# Designing an antibody Fv against a Duncaniella DUF6377 domain-containing protein

The starting design was an antibody Fv whose heavy chain (HC) and light chain (LC) sat across a short helix and nearby loops of a DUF6377 domain-containing protein from Duncaniella.

Target sequence: FMDEQRDKFDEIFDETFLAIYPGFITGLNHLLLPDKQIVLSSPNVLSTELRVLAFMRLGVDDTARIARFLGVSTNTIYTYRNKFRNMAVERETFDSDVMQIGVMK

Starting design: VH: EVQLVESGGGLVKPGGSLKLSCAASGFTFSNSFMSWVRQTPEKRLEWVAMIYPRKNVKYYPDSVKGRFTISRDNAKNTLYLQMSSLRSEDTAMYYCARDLNYGGAEYWGQGTLVTVSS VL: DIQMTQSPASQSASLGESVTITCLASQTISNQLAWYQQKPGKSPQLLIYAASHLVDGVPSRFSGSGSGTKFSFKISSLQAEDFVSYYCQQEAKYPYTFGGGTKLEIK

The predicted pose of the binder on its target:
Amino acid sequence: FMDEQRDKFDEIFDETFLAIYPGFITGLNHLLLPDKQIVLSSPNVLSTELRVLAFMRLGVDDTARIARFLGVSTNTIYTYRNKFRNMAVERETFDSDVMQIGVMK
Amino acid sequence: EVQLVESGGGLVKPGGSLKLSCAASGFTFSNSFMSWVRQTPEKRLEWVAMIYPRKNVKYYPDSVKGRFTISRDNAKNTLYLQMSSLRSEDTAMYYCARDLNYGGAEYWGQGTLVTVSS
Amino acid sequence: DIQMTQSPASQSASLGESVTITCLASQTISNQLAWYQQKPGKSPQLLIYAASHLVDGVPSRFSGSGSGTKFSFKISSLQAEDFVSYYCQQEAKYPYTFGGGTKLEIK
Repeated sequence: FMDEQRDKFDEIFDETFLAIYPGFITGLNHLLLPDKQIVLSSPNVLSTELRVLAFMRLGVDDTARIARFLGVSTNTIYTYRNKFRNMAVERETFDSDVMQIGVMK
Repeated sequence: EVQLVESGGGLVKPGGSLKLSCAASGFTFSNSFMSWVRQTPEKRLEWVAMIYPRKNVKYYPDSVKGRFTISRDNAKNTLYLQMSSLRSEDTAMYYCARDLNYGGAEYWGQGTLVTVSS
Repeated sequence: DIQMTQSPASQSASLGESVTITCLASQTISNQLAWYQQKPGKSPQLLIYAASHLVDGVPSRFSGSGSGTKFSFKISSLQAEDFVSYYCQQEAKYPYTFGGGTKLEIK
């Protein structure tokens, strides 16, 4: 999808999300195997895959809603989430651990 | 209030062993990434171990791998560092730290001094 | 391992001046950099995480900037308590390495 309006909305989303959760990528990398850790190619720019995790962090866990916002199929969302779970140190708790990034008790 | 208190430091000969402890309170210890960081006499800071909150997964730099073991006892809210085959370059102040799950370590103990000398 | 080159190693300055400390990473670390202050006889204290975000309670005269490989830490309007040591640390890749430190001395 090459719509200028989508690219602009994605840019605003990424900047806003990373302003609220500036340590999100660091927190995610703590959850991933060392050889699977992520470095953003450009600051304040998330890949579509990473935006799935960003929505989960915001409390949006409905696959259909995430798929509609990102302009992809629900199968694509399942594929991305499973990809990250396979990169995780602890697959079974990964989704809940992503939702806790930035929460300290 | 978060508190971390290290103990177990002392004078040890090269090749010896020592076990450090860090007593934790004021936070949910079992949910925290915990680290050991040392400061050499030259004032260099070196990260030496990290342990996952719930999974017994541990990471070390090459300088201490195979000689140091981090462990935790969540029932006692205590972090440990077992050091063996100690060398003079292991002489340092050893701090335990609670890592934030989004970057940095906000809480550190006061440190415990380890001196490795003939 | 990611090498962190911190400069200067020491810096003299007067009360009310501003100083800038630089850390260079040997490869990109995005924004995954923290800044610590260490007073004599004390453990390090976190001031900044994610390159630029102040920890609650840290005075606004402290600031951080940069991304990728070059990072700056600035203290505006130096106060007497600021003449201590400062360290950067990267958290992009194990082992999480520190810069060599900067000792700030009153002129």

Numbering is sequential along each chain, not by an antibody scheme. HC Phe33 lay against target His30, while HC Arg54 and Lys55 formed salt bridges with target Asp97 and Glu90. The LC gathered around target Pro22 and reached to Pro34 and Pro43.

All structures, and all judgments of whether binding rose, fell or held, were computed rather than measured. Each design was built on and compared with the baseline, the best design up to that point.

## 1. HC Y59N and LC Y49Q

HC Tyr59 rested on target Pro34, and LC framework residue Tyr49 on target Pro22. Binding was evaluated for HC Y59N with LC Y49Q, which were predicted to hurt it, so the baseline stayed.

HC Asn59 only grazed Pro34, and LC Gln49 made no lasting contact. Aromatic rings stack well on proline, so losing that packing may have been costly.

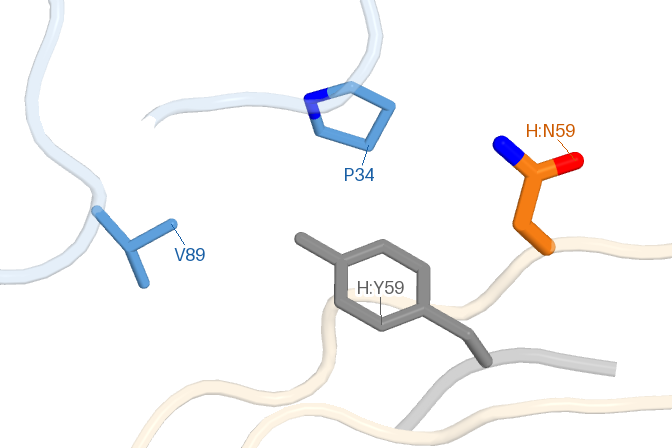
HC Y59N near target Pro34 and Val89, with the old side chain gray, the new one orange and target residues blue. Only one of the repeated predictions is pictured each time, with dashes for its possible hydrogen bonds; only those that persist from model to model count as bonds in the text.

## 2. HC K55F/D99L/Y102R

HC Lys55 paired with target Glu90, HC Asp99 had no stable contact, and HC Tyr102 covered target Gly23 and Gly102. For HC K55F/D99L/Y102R the computed call was worse, and the swaps were dropped.

HC Phe55 lay against target Val89 and Glu90 without a salt bridge. HC Leu99 merely brushed target His30, as HC Arg102 did the glycines. Lost charge pairing and lost ring packing were both plausible causes.

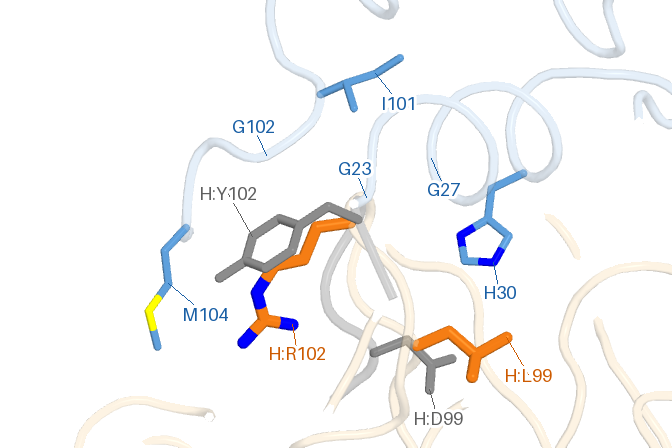
HC D99L/Y102R near target Gly23, His30 and Gly102.

## 3. HC Y59F and LC Y49R

HC Tyr59 and LC Tyr49 lay on target Pro34 and Pro22, respectively. HC Y59F with LC Y49R was expected to leave the strength of the complex about unchanged, and the baseline stood.

HC Phe59 kept the proline contact, suggesting that the hydroxyl was dispensable. LC Arg49 lost touch with Pro22, and LC Asn31 lost its hydrogen bond there. A new one from HC Asn101 to target His30 may have compensated.

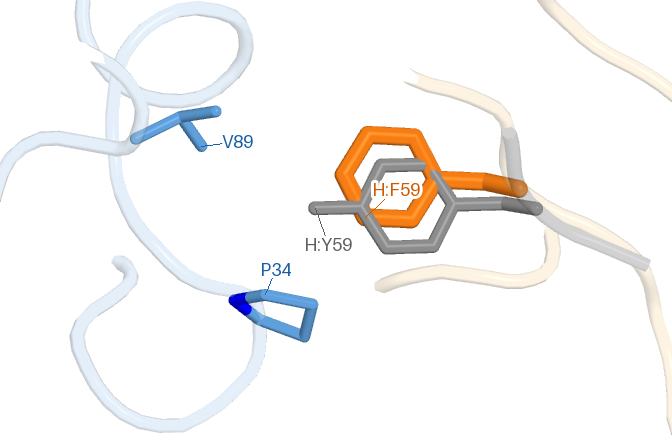
HC Y59F beside target Pro34 and Val89.

## 4. HC F33P/Y52F and LC A50P

HC Phe33 touched target His30, HC Tyr52 target Val89, and LC Ala50 target Pro22. Carrying HC F33P/Y52F and LC A50P, the binder formed a modelled interaction far weaker than the baseline's, and was set aside.

The Fv could not be placed reliably, so contacts offered no explanation. Proline restricts the backbone and removes its amide hydrogen, which may have distorted CDR-H1 or CDR-L2.

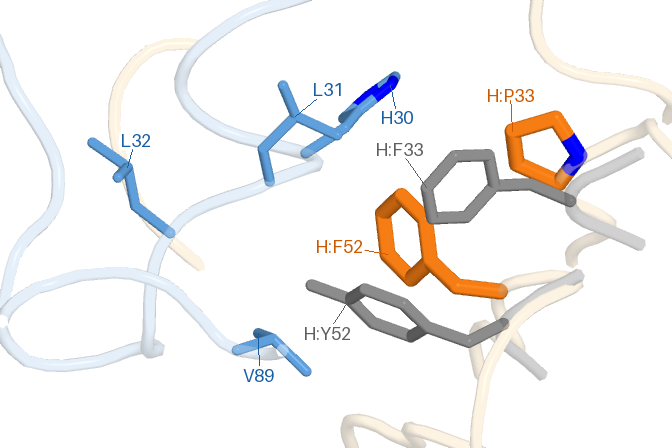
HC F33P/Y52F with target His30, Leu32 and Val89.

## 5. HC Y52M/Y102T and LC Q32L

HC Tyr52 met target Val89, and HC Tyr102 target Gly23 and Gly102. LC Gln32 touched target Ile25 and hydrogen-bonded to Thr26. On evaluation, HC Y52M/Y102T with LC Q32L hurt predicted binding and was not kept.

All the replacements still reached their old partners. However, leucine could not hydrogen-bond to Thr26, and LC Asn31 lost its bond to target Pro22. Those losses, or the missing rings, apparently outweighed contacts gained by CDR-L3.

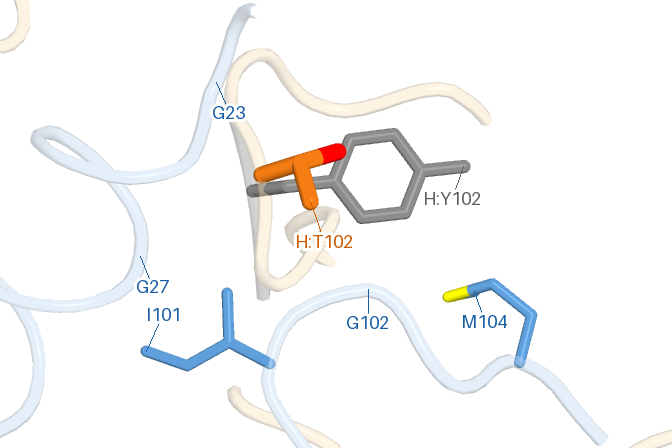
HC Y102T near target Gly23, Ile101 and Gly102.

## 6. HC Y52L/Y102S

HC Tyr52 leaned on target Val89, and HC Tyr102 on target Gly23 and Gly102. The computed call on HC Y52L/Y102S was worse, leaving the baseline in place.

HC Leu52 still met Val89, but HC Ser102 held only Gly23. Smaller side chains probably covered this surface less well, although neither swap was tested alone.

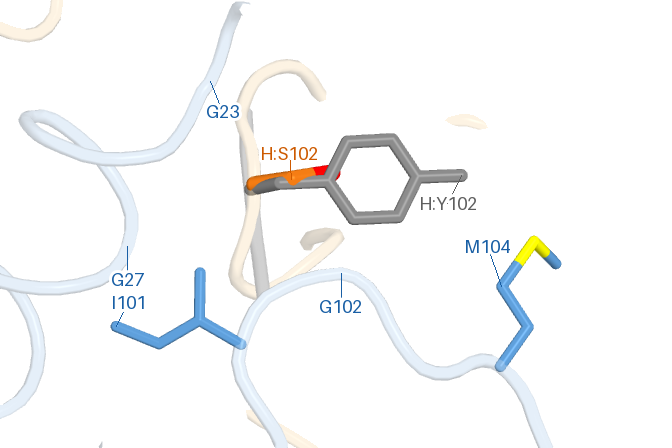
HC Y102S near target Gly23 and Gly102.

## 7. HC L100S and LC N31K

HC Leu100 skimmed target His30, and LC Asn31 hydrogen-bonded to the backbone of target Pro22. HC L100S with LC N31K was expected to strengthen the complex, and this design became the baseline.

The backbone of HC Ser100 hydrogen-bonded to His30. The longer LC Lys31 lay along target Pro43 and bonded to Asn44. Together these gains seemed to outweigh lost contacts with target Gly23 and Thr26.

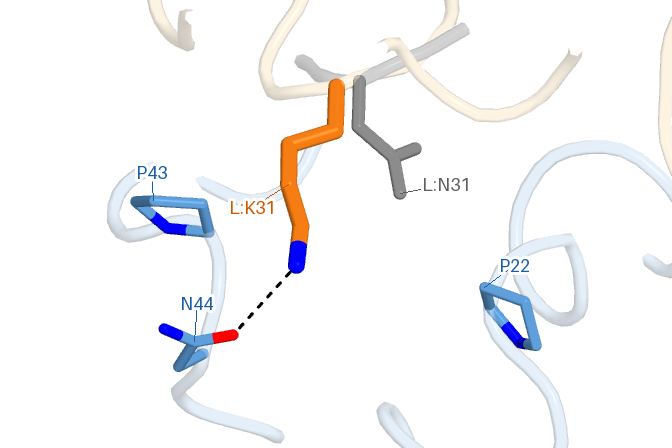
LC N31K among target Pro22, Pro43 and Asn44.

## 8. HC D99T and LC A92E

HC Asp99 lightly touched target His30, and LC Ala92 sat just within reach of target Asn29, Gln37 and Val39. With HC D99T and LC A92E, the predicted interaction was far weaker than the baseline's, and both were discarded.

HC Thr99 stayed marginal, LC Glu92 pressed against Val39, and LC Tyr96 lost a hydrogen bond to target Gln37. A carboxylate beside valine may have been unfavorable, or HC Asp99 may have supported its own loop.

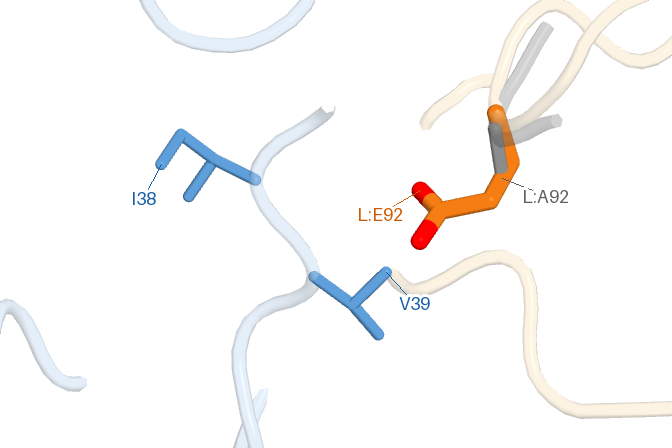
LC A92E beside target Ile38 and Val39.

## 9. HC N101Q and LC Y94H

HC Asn101 hydrogen-bonded to the target backbone at Gln100 and Gly102 and touched Ile101. LC Tyr94 lay on target Pro34 and Gln37. Binding was evaluated for HC N101Q with LC Y94H, which were computed to reduce it and were dropped.

HC Gln101 retained only a bond to Gly102, which HC Tyr102 no longer covered. LC His94 kept its partners. Glutamine's extra length possibly spoiled a close backbone fit, though the smaller LC ring could also have contributed.

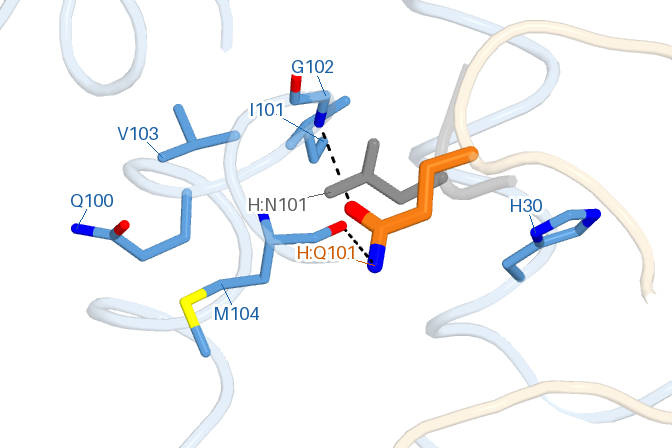
HC N101Q near target Gln100, Ile101 and Gly102.

## 10. HC N31I/F33W

HC Asn31 had no persistent target contact, while HC Phe33 rested against target His30. For HC N31I/F33W the computed call was better, and both swaps entered the baseline.

HC Trp33 lay against target His30 and Leu31 and hydrogen-bonded to the His30 backbone. Tryptophan offers a broader ring and an NH donor that phenylalanine lacks, a plausible source of the gain. HC Ile31 made no regular contact, but its share was not isolated.

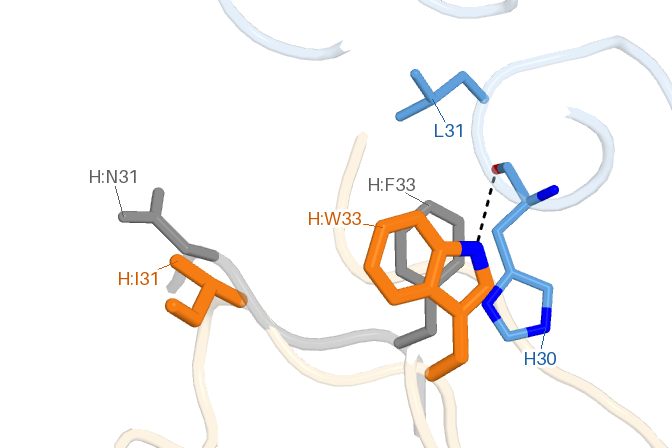
HC N31I/F33W with target His30 and Leu31.

## 11. LC D56S/Y94T

LC Asp56 had no settled partner on the target, and LC Tyr94 covered target Pro34 and Gln37. LC D56S/Y94T was expected to weaken the complex and was not carried forward.

LC Ser56 remained unengaged, while LC Thr94 left Pro34 and scarcely reached Gln37. HC Val57 also slipped off Pro34, and LC Ala92 off target Val39. Threonine was probably too short to fill the ring's space.

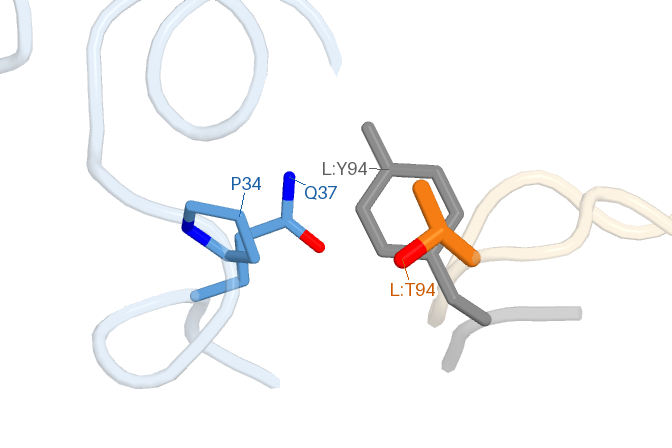
LC Y94T beside target Pro34 and Gln37.

## 12. HC Y52V and LC Y49W/E91N

HC Tyr52 hydrogen-bonded to the target Leu32 backbone and touched Pro34 and Val89. LC Tyr49 met target Pro22, and LC Glu91 grazed target Thr26. Carrying HC Y52V and LC Y49W/E91N, the binder had a far weaker predicted interaction than the baseline, which was retained.

No dependable binding arrangement emerged, leaving the cause uncertain. Valine could have supplied neither tyrosine's reach nor its hydroxyl, but the LC swaps may have mattered too.

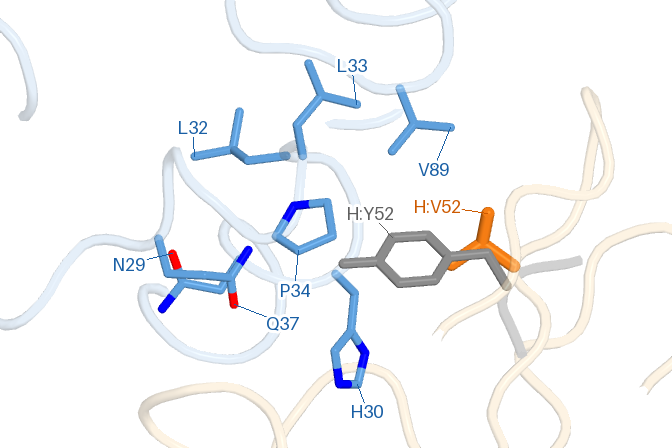
HC Y52V with target Leu32, Pro34 and Val89.

## 13. HC R98Y/D99E and LC A50V

HC Arg98 made no stable target contact, HC Asp99 brushed target His30, and LC Ala50 sat on target Pro22. On evaluation, HC R98Y/D99E with LC A50V helped predicted binding and became the baseline.

The swapped positions kept much the same contacts. Nearby, HC Asn101 gained a hydrogen bond to His30 and a backbone-to-backbone bond with target Gly27, while HC Trp33 left target Leu31. The HC swaps may have repositioned CDR-H3, and valine may have fitted Pro22 more snugly.

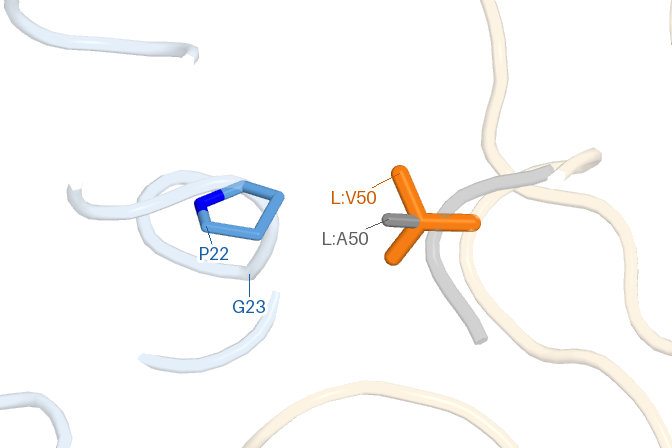
LC A50V beside target Pro22 and Gly23.

## 14. HC G26R and LC T28P/S30L

HC Gly26 had no regular target partner, LC Thr28 skimmed target Val39, and LC Ser30 nestled against target Leu40. The computed call on HC G26R with LC T28P/S30L was far worse, and none was kept.

HC Arg26 stayed unengaged, LC Pro28 grazed target Leu40 and Ser41, and LC Leu30 met target Leu40 and Pro43. Across the interface, HC Lys55 lost its salt bridge and HC Asn101 its bond to target His30. A bulkier, stiffer CDR-L1 may have shifted the whole Fv.

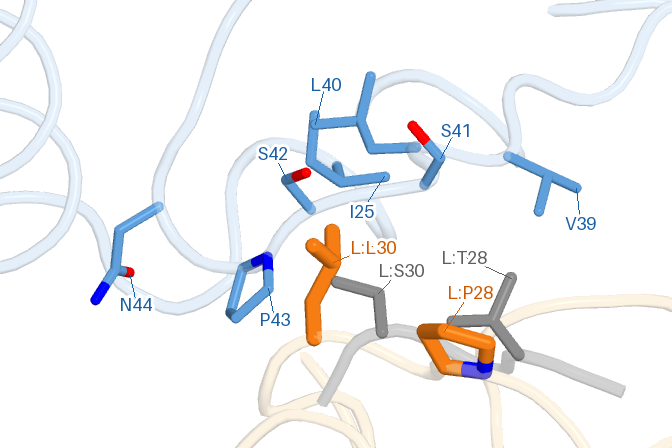
LC T28P/S30L along target Val39, Leu40, Ser41 and Pro43.

## 15. HC K55M and LC S30L

HC Lys55 lay along target Val89 and paired with Glu90, while LC Ser30 touched target Leu40. HC K55M with LC S30L was expected to weaken the complex greatly, so the baseline stood.

The binder's position was too uncertain to assign contacts. Methionine resembles lysine in shape but cannot form the salt bridge, and leucine may have crowded the target loop.

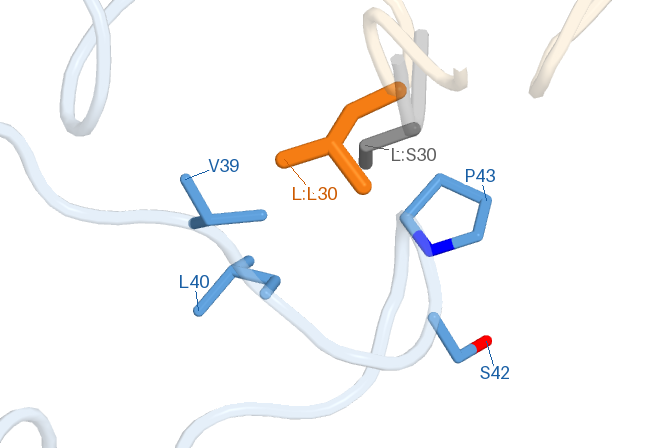
LC S30L with target Val39, Leu40 and Pro43.

## 16. HC Y52S and LC S30Y

HC Tyr52 engaged target Leu32, Pro34 and Val89, and LC Ser30 met target Leu40. With HC Y52S and LC S30Y, the modelled interaction was far weaker than the baseline's, and the swaps were dropped.

HC Ser52 hydrogen-bonded to target Glu90, and LC Tyr30 spread over target Ile25, Leu40 and Pro43. Meanwhile, HC Lys55 lost its salt bridge and HC Trp33 its bond to the target backbone. Extra packing at the edge apparently could not offset the disrupted HC contacts.

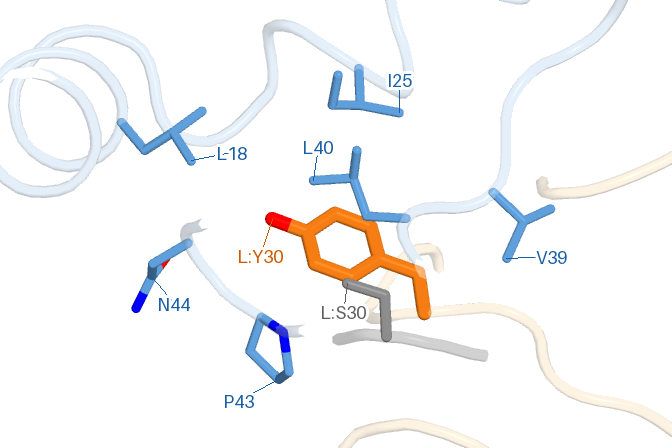
LC S30Y among target Ile25, Leu40 and Pro43.

## 17. HC Y102H and LC Y96Q

HC Tyr102 by now rested on target Met104, and LC Tyr96 just reached target Gln37. Binding was evaluated for HC Y102H with LC Y96Q, which were predicted neither to help nor to hurt, and the baseline stayed.

HC His102 brushed target Gly23 and Thr26, and LC Gln96 made no lasting contact. Either the tyrosines contributed little here, or new packing compensated: HC Tyr59 met target Pro34, and LC Lys93 target Val39.

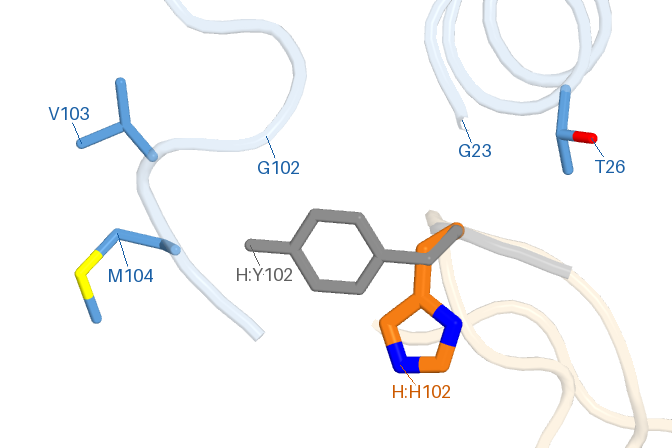
HC Y102H near target Gly23, Thr26 and Met104.

## The final design and what the target wants

Design 13 was the best overall, carrying HC N31I/F33W/R98Y/D99E/L100S and LC N31K/A50V. Its predicted binding was far better than the starting design's, and its interface was modelled with confidence.

Final design: VH: EVQLVESGGGLVKPGGSLKLSCAASGFTFSISWMSWVRQTPEKRLEWVAMIYPRKNVKYYPDSVKGRFTISRDNAKNTLYLQMSSLRSEDTAMYYCAYESNYGGAEYWGQGTLVTVSS VL: DIQMTQSPASQSASLGESVTITCLASQTISKQLAWYQQKPGKSPQLLIYVASHLVDGVPSRFSGSGSGTKFSFKISSLQAEDFVSYYCQQEAKYPYTFGGGTKLEIK

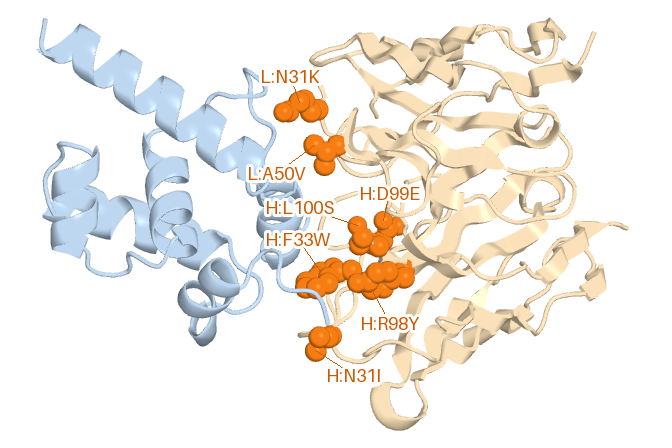
The final complex, with the target pale blue, the binder pale orange and side chains that differ from the start as orange spheres.

Because swaps always came in groups, preferences at single positions remain inferences. At the target helix, the predictions favored hydrogen bonding around His30 and Gly27: an aromatic donor at HC Trp33 and a short amide at HC Asn101, with a small HC Ser100 and an acidic HC residue 99 alongside.

Around target Pro34, they favored tyrosines at HC 52 and LC 94, with HC Val57 adding nonpolar cover and HC Lys55 supplying a positive charge for target Glu90. On the LC side, they favored a compact hydrophobic Val50 against target Pro22 and a long donor, LC Lys31, reaching target Pro43 and Asn44.

Phenylalanine at HC 59, arginine at LC 49 and histidine at HC 102 appeared tolerable where they were tried. The predictions argued against bulk at LC Ser30, an acid at LC Ala92, new prolines in the binding loops, and replacing HC Tyr52, HC Lys55 or LC Tyr94.